Single replacements in a minibinder against a bacterial DUF2132 protein

The target was a bacterial DUF2132 domain-containing protein: MISKDPKKDGLAGRVTKLKDSEQRNNPLHGVRLDAILEELVAKLGWEELGKKINIRSFNYDPSIKSSLAFLRKTPWAREKVEQLYLRVIKK

The starting minibinder was: MSELDREMKRFLKAMDKIEAKYEKLAKKLGMSKEEYENLIDKVQIAAWEKFKRYLRKKGLPAELY

The two are predicted to dock like this:
């Protein structure tokens, strides 16, 4: 009984309730966030990117590393970035 | 497109409008750029928390984000 069985525990809180017939449709599934950000910065530059997506990470001492850290923690900002990428790069 | 995706798109558009409103307010009040950025950061956090509560009330999985 010492072996922990984590399947039932609250870790599922992060997994979500997809079986509620609710499912996030992400056309960028499998596309790395770092690659998305790098392409956007290469095409737009930090200044234009920060104007289009008004977050501190893009407007205050911006870097790929710091911006990725913020985007990974900030779902709405990540969604803005992904939507912009679809519009500008993927169409 | 899923209902969750539609709700997120609506929220992001609403966020843009909120940001524009606060930008105008910040200019009217003479806020520095740094003061504005700190304010908008708090506004964005609050809006996101409200949106998550809204999704939960609709039975949508807010934690997928």
């Amino acid at each position: 009984m010492i072996s922990k069985d984590p399947k039932k525990d609250g870790l599922a809180g992060r997994v979500t309730k997809l079986k509620d017939s609710e499912q996030r449709n992400n056309p960028l599934h499998g596309v790395r966030l770092d690659a998305i950000l790098e392409e956007l910065v290469a095409k737009l530059g930090w200044e234009e990117l920060g104007k289009k997506i008004n977050i501190r990470s893009f407007n205050y001492d911006p870097s790929i590393k710091s911006s990725l850290a913020f985007l990974r923690k900030t779902p709405w900002a990540r969604e803005k970035v992904e939507q912009l990428y679809l519009r500008v790069i993927k169409k | 497109m899923s209902e969750l995706d539609r709700e997120m798109k609506r929220f992001l558009k609403a966020m843009d409008k909120i940001e524009a409103k606060y930008e105008k307010l910040a200019k009217k009040l003479g806020m520095s750029k740094e003061e504005y950025e700190n304010l908008i950061d708090k506004v964005q956090i609050a809006a996101w928390e409200k949106f998550k509560r809204y999704l939960r009330k609709k039975g949508l999985p807010a934690e997928l984000y």

All structures and binding outcomes described here were computed, not measured.

Isoleucine in place of Phe11 rendered the binder, by prediction, far less potent than the starting design. Phe11, in the binder's first helix, had rested against the target's Trp76, and the mutant could not be placed on the target reliably. Isoleucine is still hydrophobic, but it is smaller and branched, and probably could not supply the surface that a flat ring offers an indole.

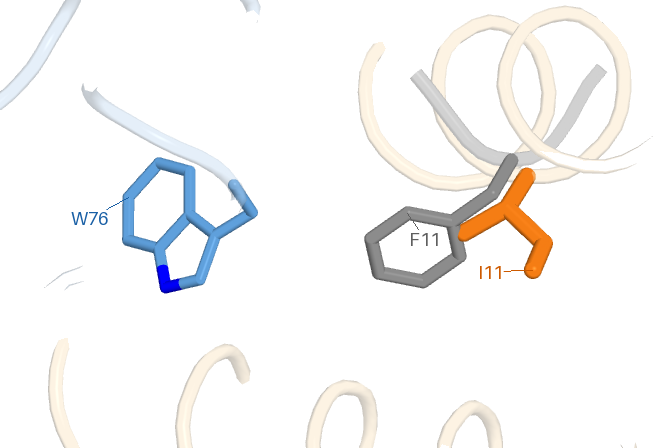
Isoleucine (orange) in place of Phe11 (gray), overlaid on the earlier pose, with the target's Trp76 in blue. Here and below, any dashes link polar atoms that lie close in one sampled model; a bond that most other predictions lack is treated as absent in the text.

Tyrosine in place of Leu60 was a probable wash for binding. Neither side chain made a lasting contact with the target from this position in the binder's C-terminal loop. Elsewhere, the binder's Glu34 and Tyr65 came away from the target's Tyr60 and Pro75, respectively, at no apparent net cost. Leucine was retained.

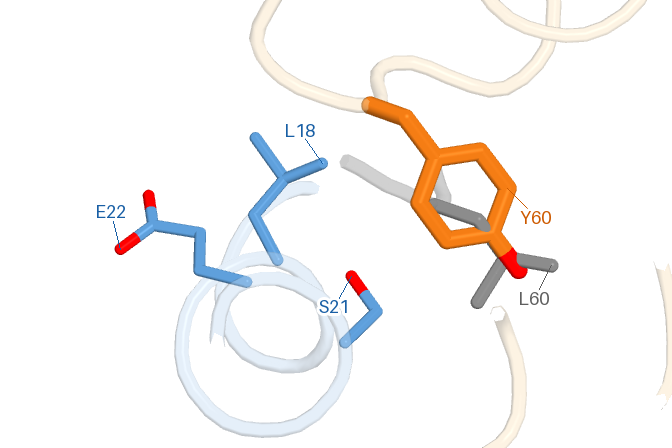
Tyrosine in place of Leu60, with the target's Leu18, Ser21 and Glu22.

The mutant with asparagine in place of Glu63 seemed, as modelled, to bind far less strongly than the starting design. Glu63, in the same loop, had no stable partner on the target, yet the mutant had no dependable binding mode. The contacts did not explain this result.

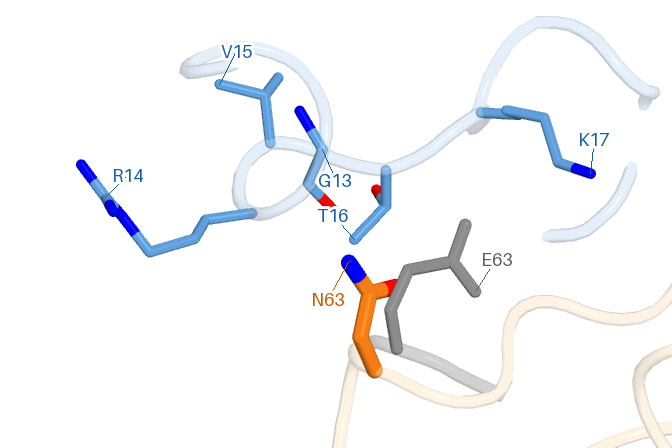
Asparagine in place of Glu63, overlaid on the earlier pose, with the target's Gly13 through Lys17.

What tryptophan in place of Gln44 did to predicted binding was reduce it sharply. From the binder's second helix, Gln44 had hydrogen-bonded to the backbone of the target's Asn54 while lying against the target's Trp76. No convincing complex emerged for the mutant. A rigid, bulky indole presumably could neither fit that space nor reproduce the geometry of the amide's hydrogen bond.

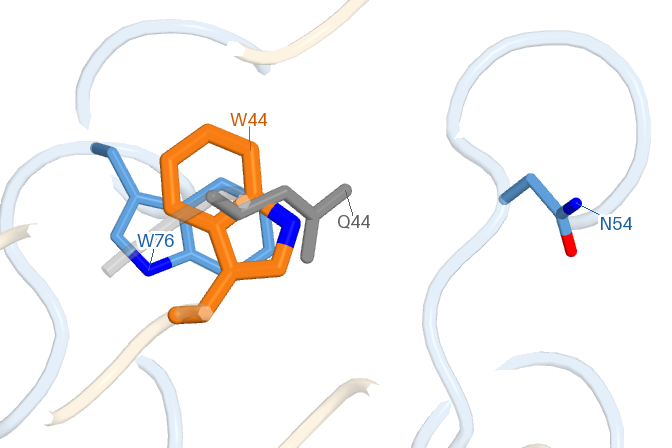
Tryptophan in place of Gln44, with the target's Asn54 and Trp76.

With asparagine in place of Leu60, binding was expected to be severely compromised. The leucine had no persistent target contact to lose, but the mutant's position on the target became uncertain. Since tyrosine had been tolerated here, the loop may have needed a large, mostly nonpolar side chain to hold its own shape, although the interface itself gave no explanation.

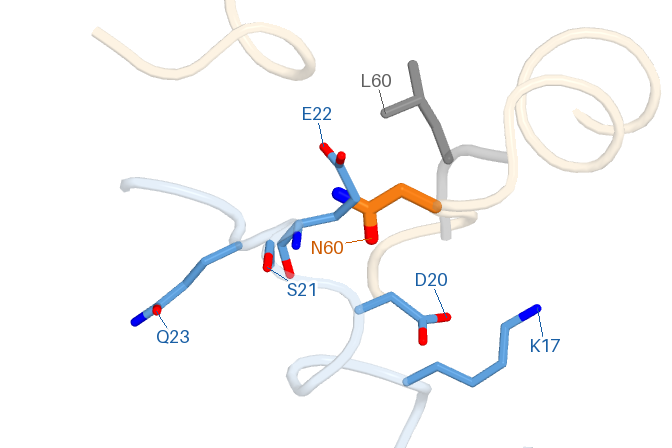
Asparagine in place of Leu60, overlaid on the earlier pose, with the target's Lys17 and Asp20 through Gln23.

Isoleucine in place of Trp48 left the binder with much lower computed potency than the starting design. Trp48, in the second helix, had covered the target's Pro75 and Trp76, and without it the binder found no well-defined seat. Aromatic faces pack well against both proline and indole rings, and isoleucine was probably too small to span the pair.

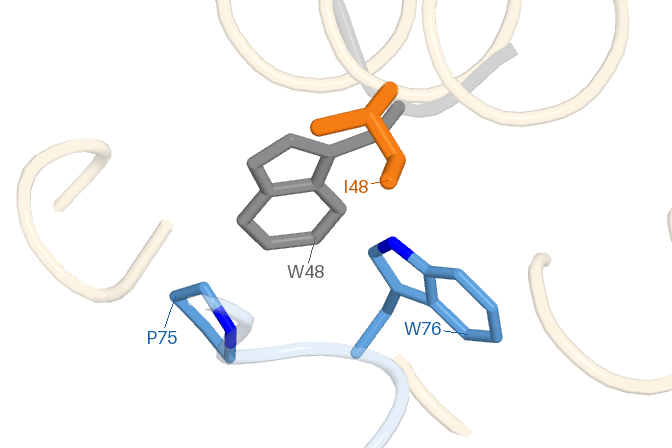
Isoleucine in place of Trp48, overlaid on the earlier pose, with the target's Pro75 and Trp76.

Proline in place of Leu64 was a probable impairment, and a large one. This loop leucine had only grazed the target's Leu18 and Gln23, which seemed too little to explain why the mutant gave no trustworthy complex. Proline restricts the backbone and removes an amide hydrogen, so it may have distorted the binder's tail, where the neighboring Tyr65 met the target's Pro75.

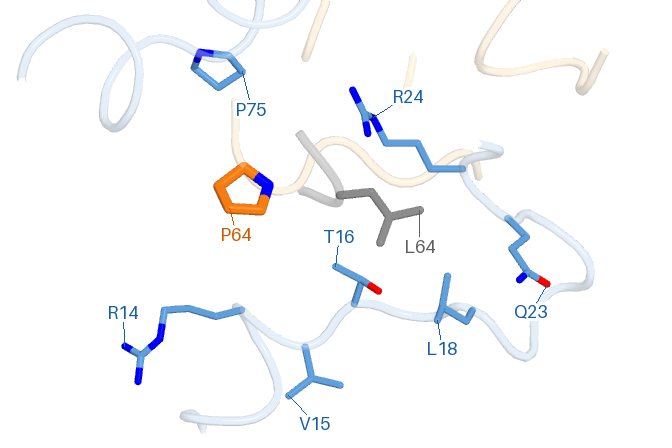
Proline in place of Leu64, overlaid on the earlier pose, with target residues including Leu18, Gln23 and Pro75.

The mutant with asparagine in place of Leu12 appeared in the prediction to bind much more weakly than the starting design. Leu12 had reached from the first helix to the target's Trp76, Glu79 and Lys80, whereas the mutant had no clear docking position. An indole and the aliphatic stems of two charged residues can form a fairly greasy patch, which a short polar amide would likely suit poorly.

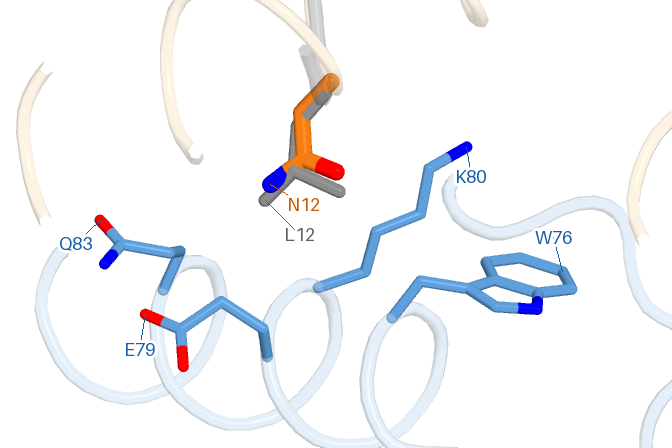
Asparagine in place of Leu12, overlaid on the earlier pose, with the target's Trp76, Glu79, Lys80 and Gln83.

The computed effect of phenylalanine in place of Leu12 was to reduce binding greatly. Again, leucine's fit among the target's Trp76, Glu79 and Lys80 gave way to an unreliable arrangement. Taken with the asparagine result, this suggested that the site selected for size and shape as well as nonpolar character.

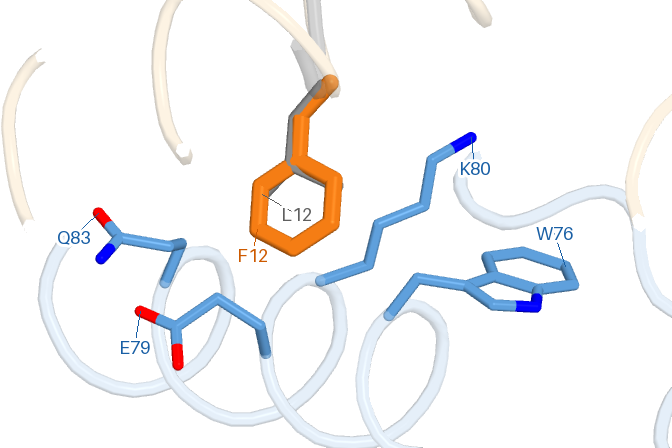
Phenylalanine in place of Leu12, overlaid on the earlier pose, with the target's Trp76, Glu79, Lys80 and Gln83.

With phenylalanine in place of Tyr36, binding was predicted to be badly compromised. Tyr36, in the second helix, had made a hydrogen bond to the target's Asn54. The replacement removed only the hydroxyl, yet left the binder's placement in doubt, so that bond probably helped to hold the starting design in position.

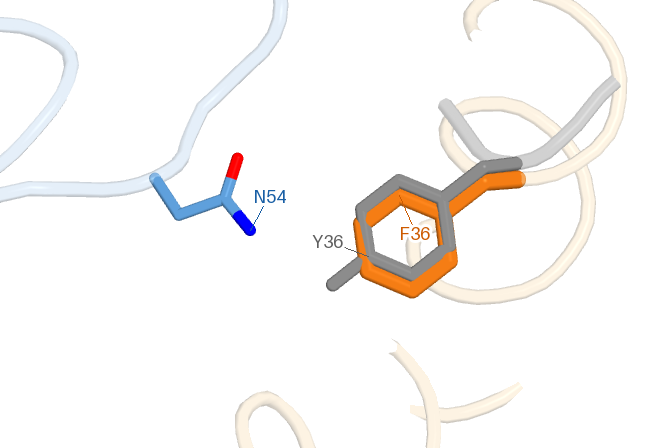
Phenylalanine in place of Tyr36, overlaid on the earlier pose, with the target's Asn54.

Glutamate in place of Asp41 rendered the binder more potent than the starting design, according to the prediction. Both acids leaned from the second helix onto the target's Arg56, but in the mutant the binder's Lys33 and Glu37 also met the target's Asn59. The extra methylene may have let the helix settle more favorably while keeping a negative charge near the arginine. This became the best design so far, and Glu41 was carried forward.

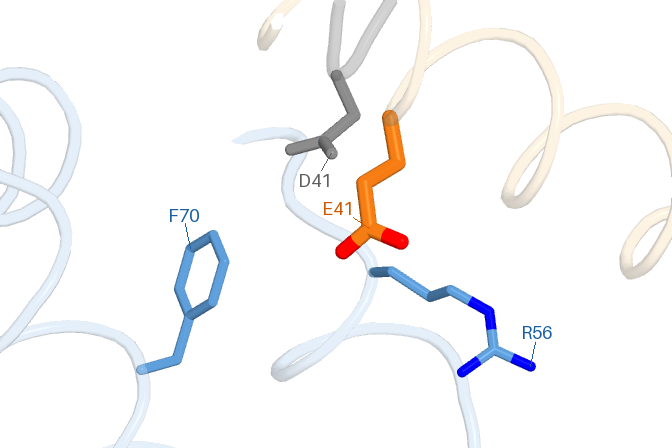
Glutamate in place of Asp41, with the target's Arg56 and Phe70.

Methionine in place of Gln44 was a large predicted impairment relative to the best design so far. Glutamine's contacts with the target's Asn54 backbone and Trp76 were exchanged for a poorly determined complex. Methionine is similar in length but cannot donate a hydrogen bond. Together with the tryptophan result, that pointed to a need for a precisely placed amide.

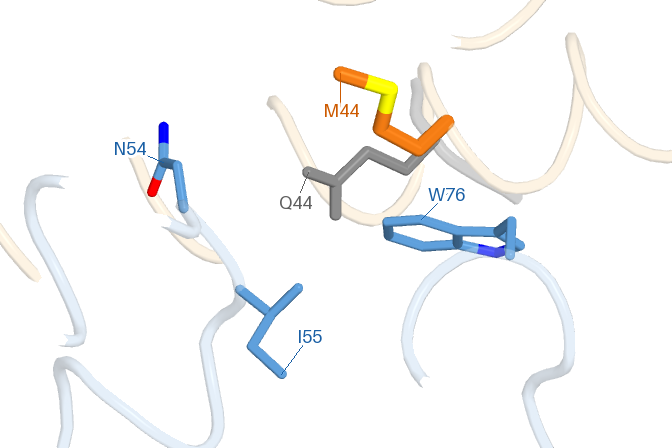
Methionine in place of Gln44, overlaid on the earlier pose, with the target's Asn54, Ile55 and Trp76.

The mutant with tyrosine in place of Phe11 seemed, by computation, to bind far less strongly than the best design so far. Where phenylalanine had sat against the target's Trp76, tyrosine only brushed it, and the binder's Met15 lost its contact with that indole too. Accommodating the hydroxyl may have disturbed the nonpolar cluster. Given the isoleucine result, the position appeared to prefer a plain aromatic ring.

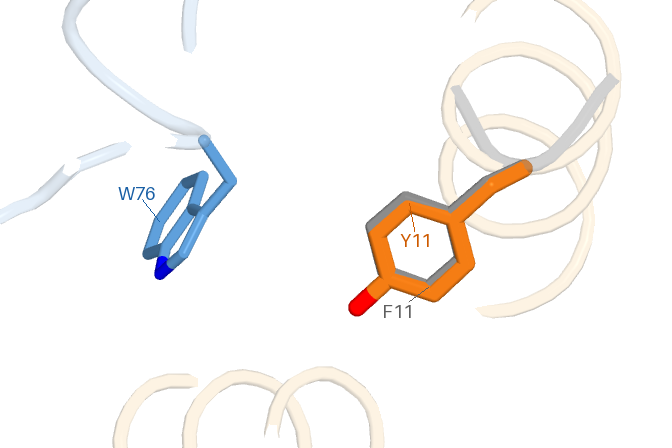
Tyrosine in place of Phe11, with the earlier binder overlaid on the new pose and the target's Trp76 drawn.

What asparagine in place of Glu19 did to predicted binding, relative to the best design so far, was improve it. Glu19, in the first helix, had formed a salt bridge with the target's Lys80, while asparagine made only a glancing contact with the target's Asn54. The binder shifted, however, bringing its Met8 onto the target's Trp76. The bridge may have been dispensable because the binder's Asp16 also paired with that lysine, and releasing it perhaps allowed better packing. Asn19 was carried forward with Glu41.

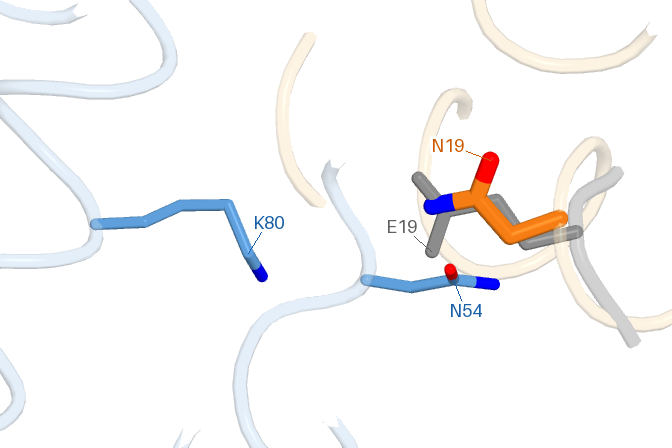
Asparagine in place of Glu19, with the target's Asn54 and Lys80.

With phenylalanine in place of Met15, binding was expected to fall far below that of the best design so far. Met15 had belonged to the first-helix cluster around the target's Trp76, and the mutant yielded no credible bound arrangement. A flexible methionine can mold itself to an indole, whereas a rigid phenyl ring probably crowded the site.

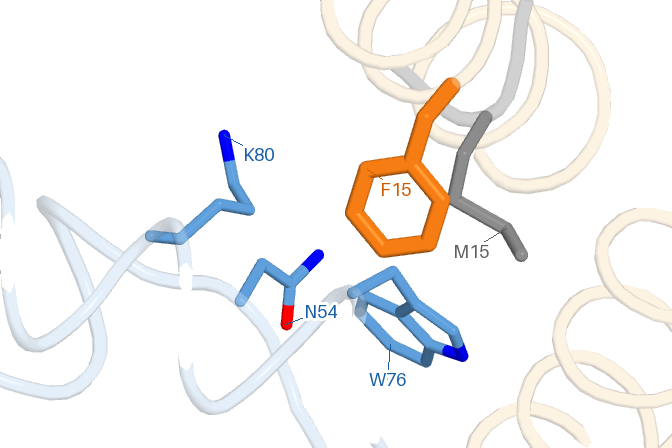
Phenylalanine in place of Met15, with the target's Asn54, Trp76 and Lys80.

Tryptophan in place of Glu37 made the binder, as modelled, more potent than the best design so far. From the second helix, Glu37 had lain against the target's Arg56, Asn59 and Tyr60. Tryptophan kept those partners and extended to the target's Asn54 and Ile55. The binder shifted, and its Glu41 reached the target's Phe70, while its Lys33 and Tyr36 lost hydrogen bonds to the target's Asn59 backbone and Asn54, respectively. An indole pairs well with arginine and aromatic side chains, and its broader packing probably outweighed those losses. Trp37 was kept.

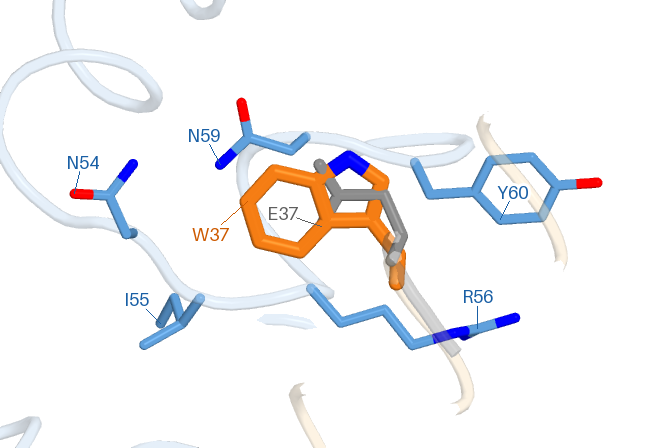
Tryptophan in place of Glu37, with the target's Asn54, Ile55, Arg56, Asn59 and Tyr60.

The best design overall combined Asn19, Trp37 and Glu41. It had a confidently modelled interface and was predicted to bind far better than the starting design.

Its sequence was: MSELDREMKRFLKAMDKINAKYEKLAKKLGMSKEEYWNLIEKVQIAAWEKFKRYLRKKGLPAELY

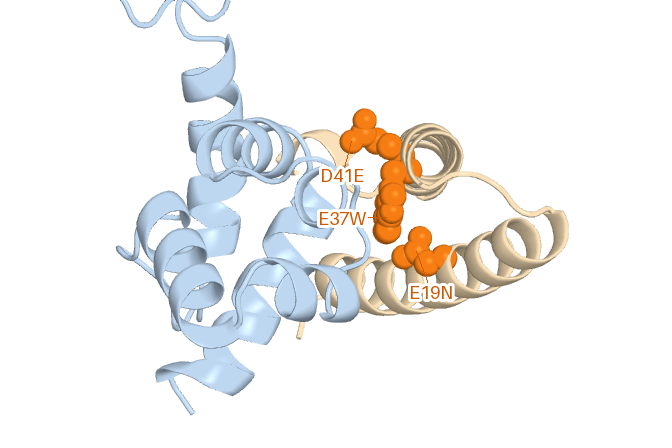
The whole final complex, with the target pale blue, the binder pale orange and the side chains that differ from the start as orange spheres.

The predictions favored a binder that surrounded the target's Trp76 with closely fitted side chains: Met8, Phe11, Leu12 and Met15 from the first helix, and Gln44 and Trp48 from the second. Among the residues tried, they preferred a plain phenyl ring at binder position 11, leucine at 12, flexible methionine at 15, an amide at 44 to bond with the target's Asn54 backbone, and a broad aromatic at 48 that also covered the target's Pro75. Beside this cluster, the binder's Asp16 kept its salt bridge to the target's Lys80, and a short neutral amide did better than another acid at 19. Around the target's Arg56, they favored tryptophan at binder position 37 and the longer acid at 41, accompanied by a hydrogen bond from the binder's Asn38.

The predictions argued against changing bulk or polarity around the target's Trp76, even conservatively. They also disfavored removing the hydroxyl of the binder's Tyr36, at least in the starting pose, and putting asparagine at 60 or 63 or proline at 64 in the binder's loop, even though those positions made little or no contact with the target.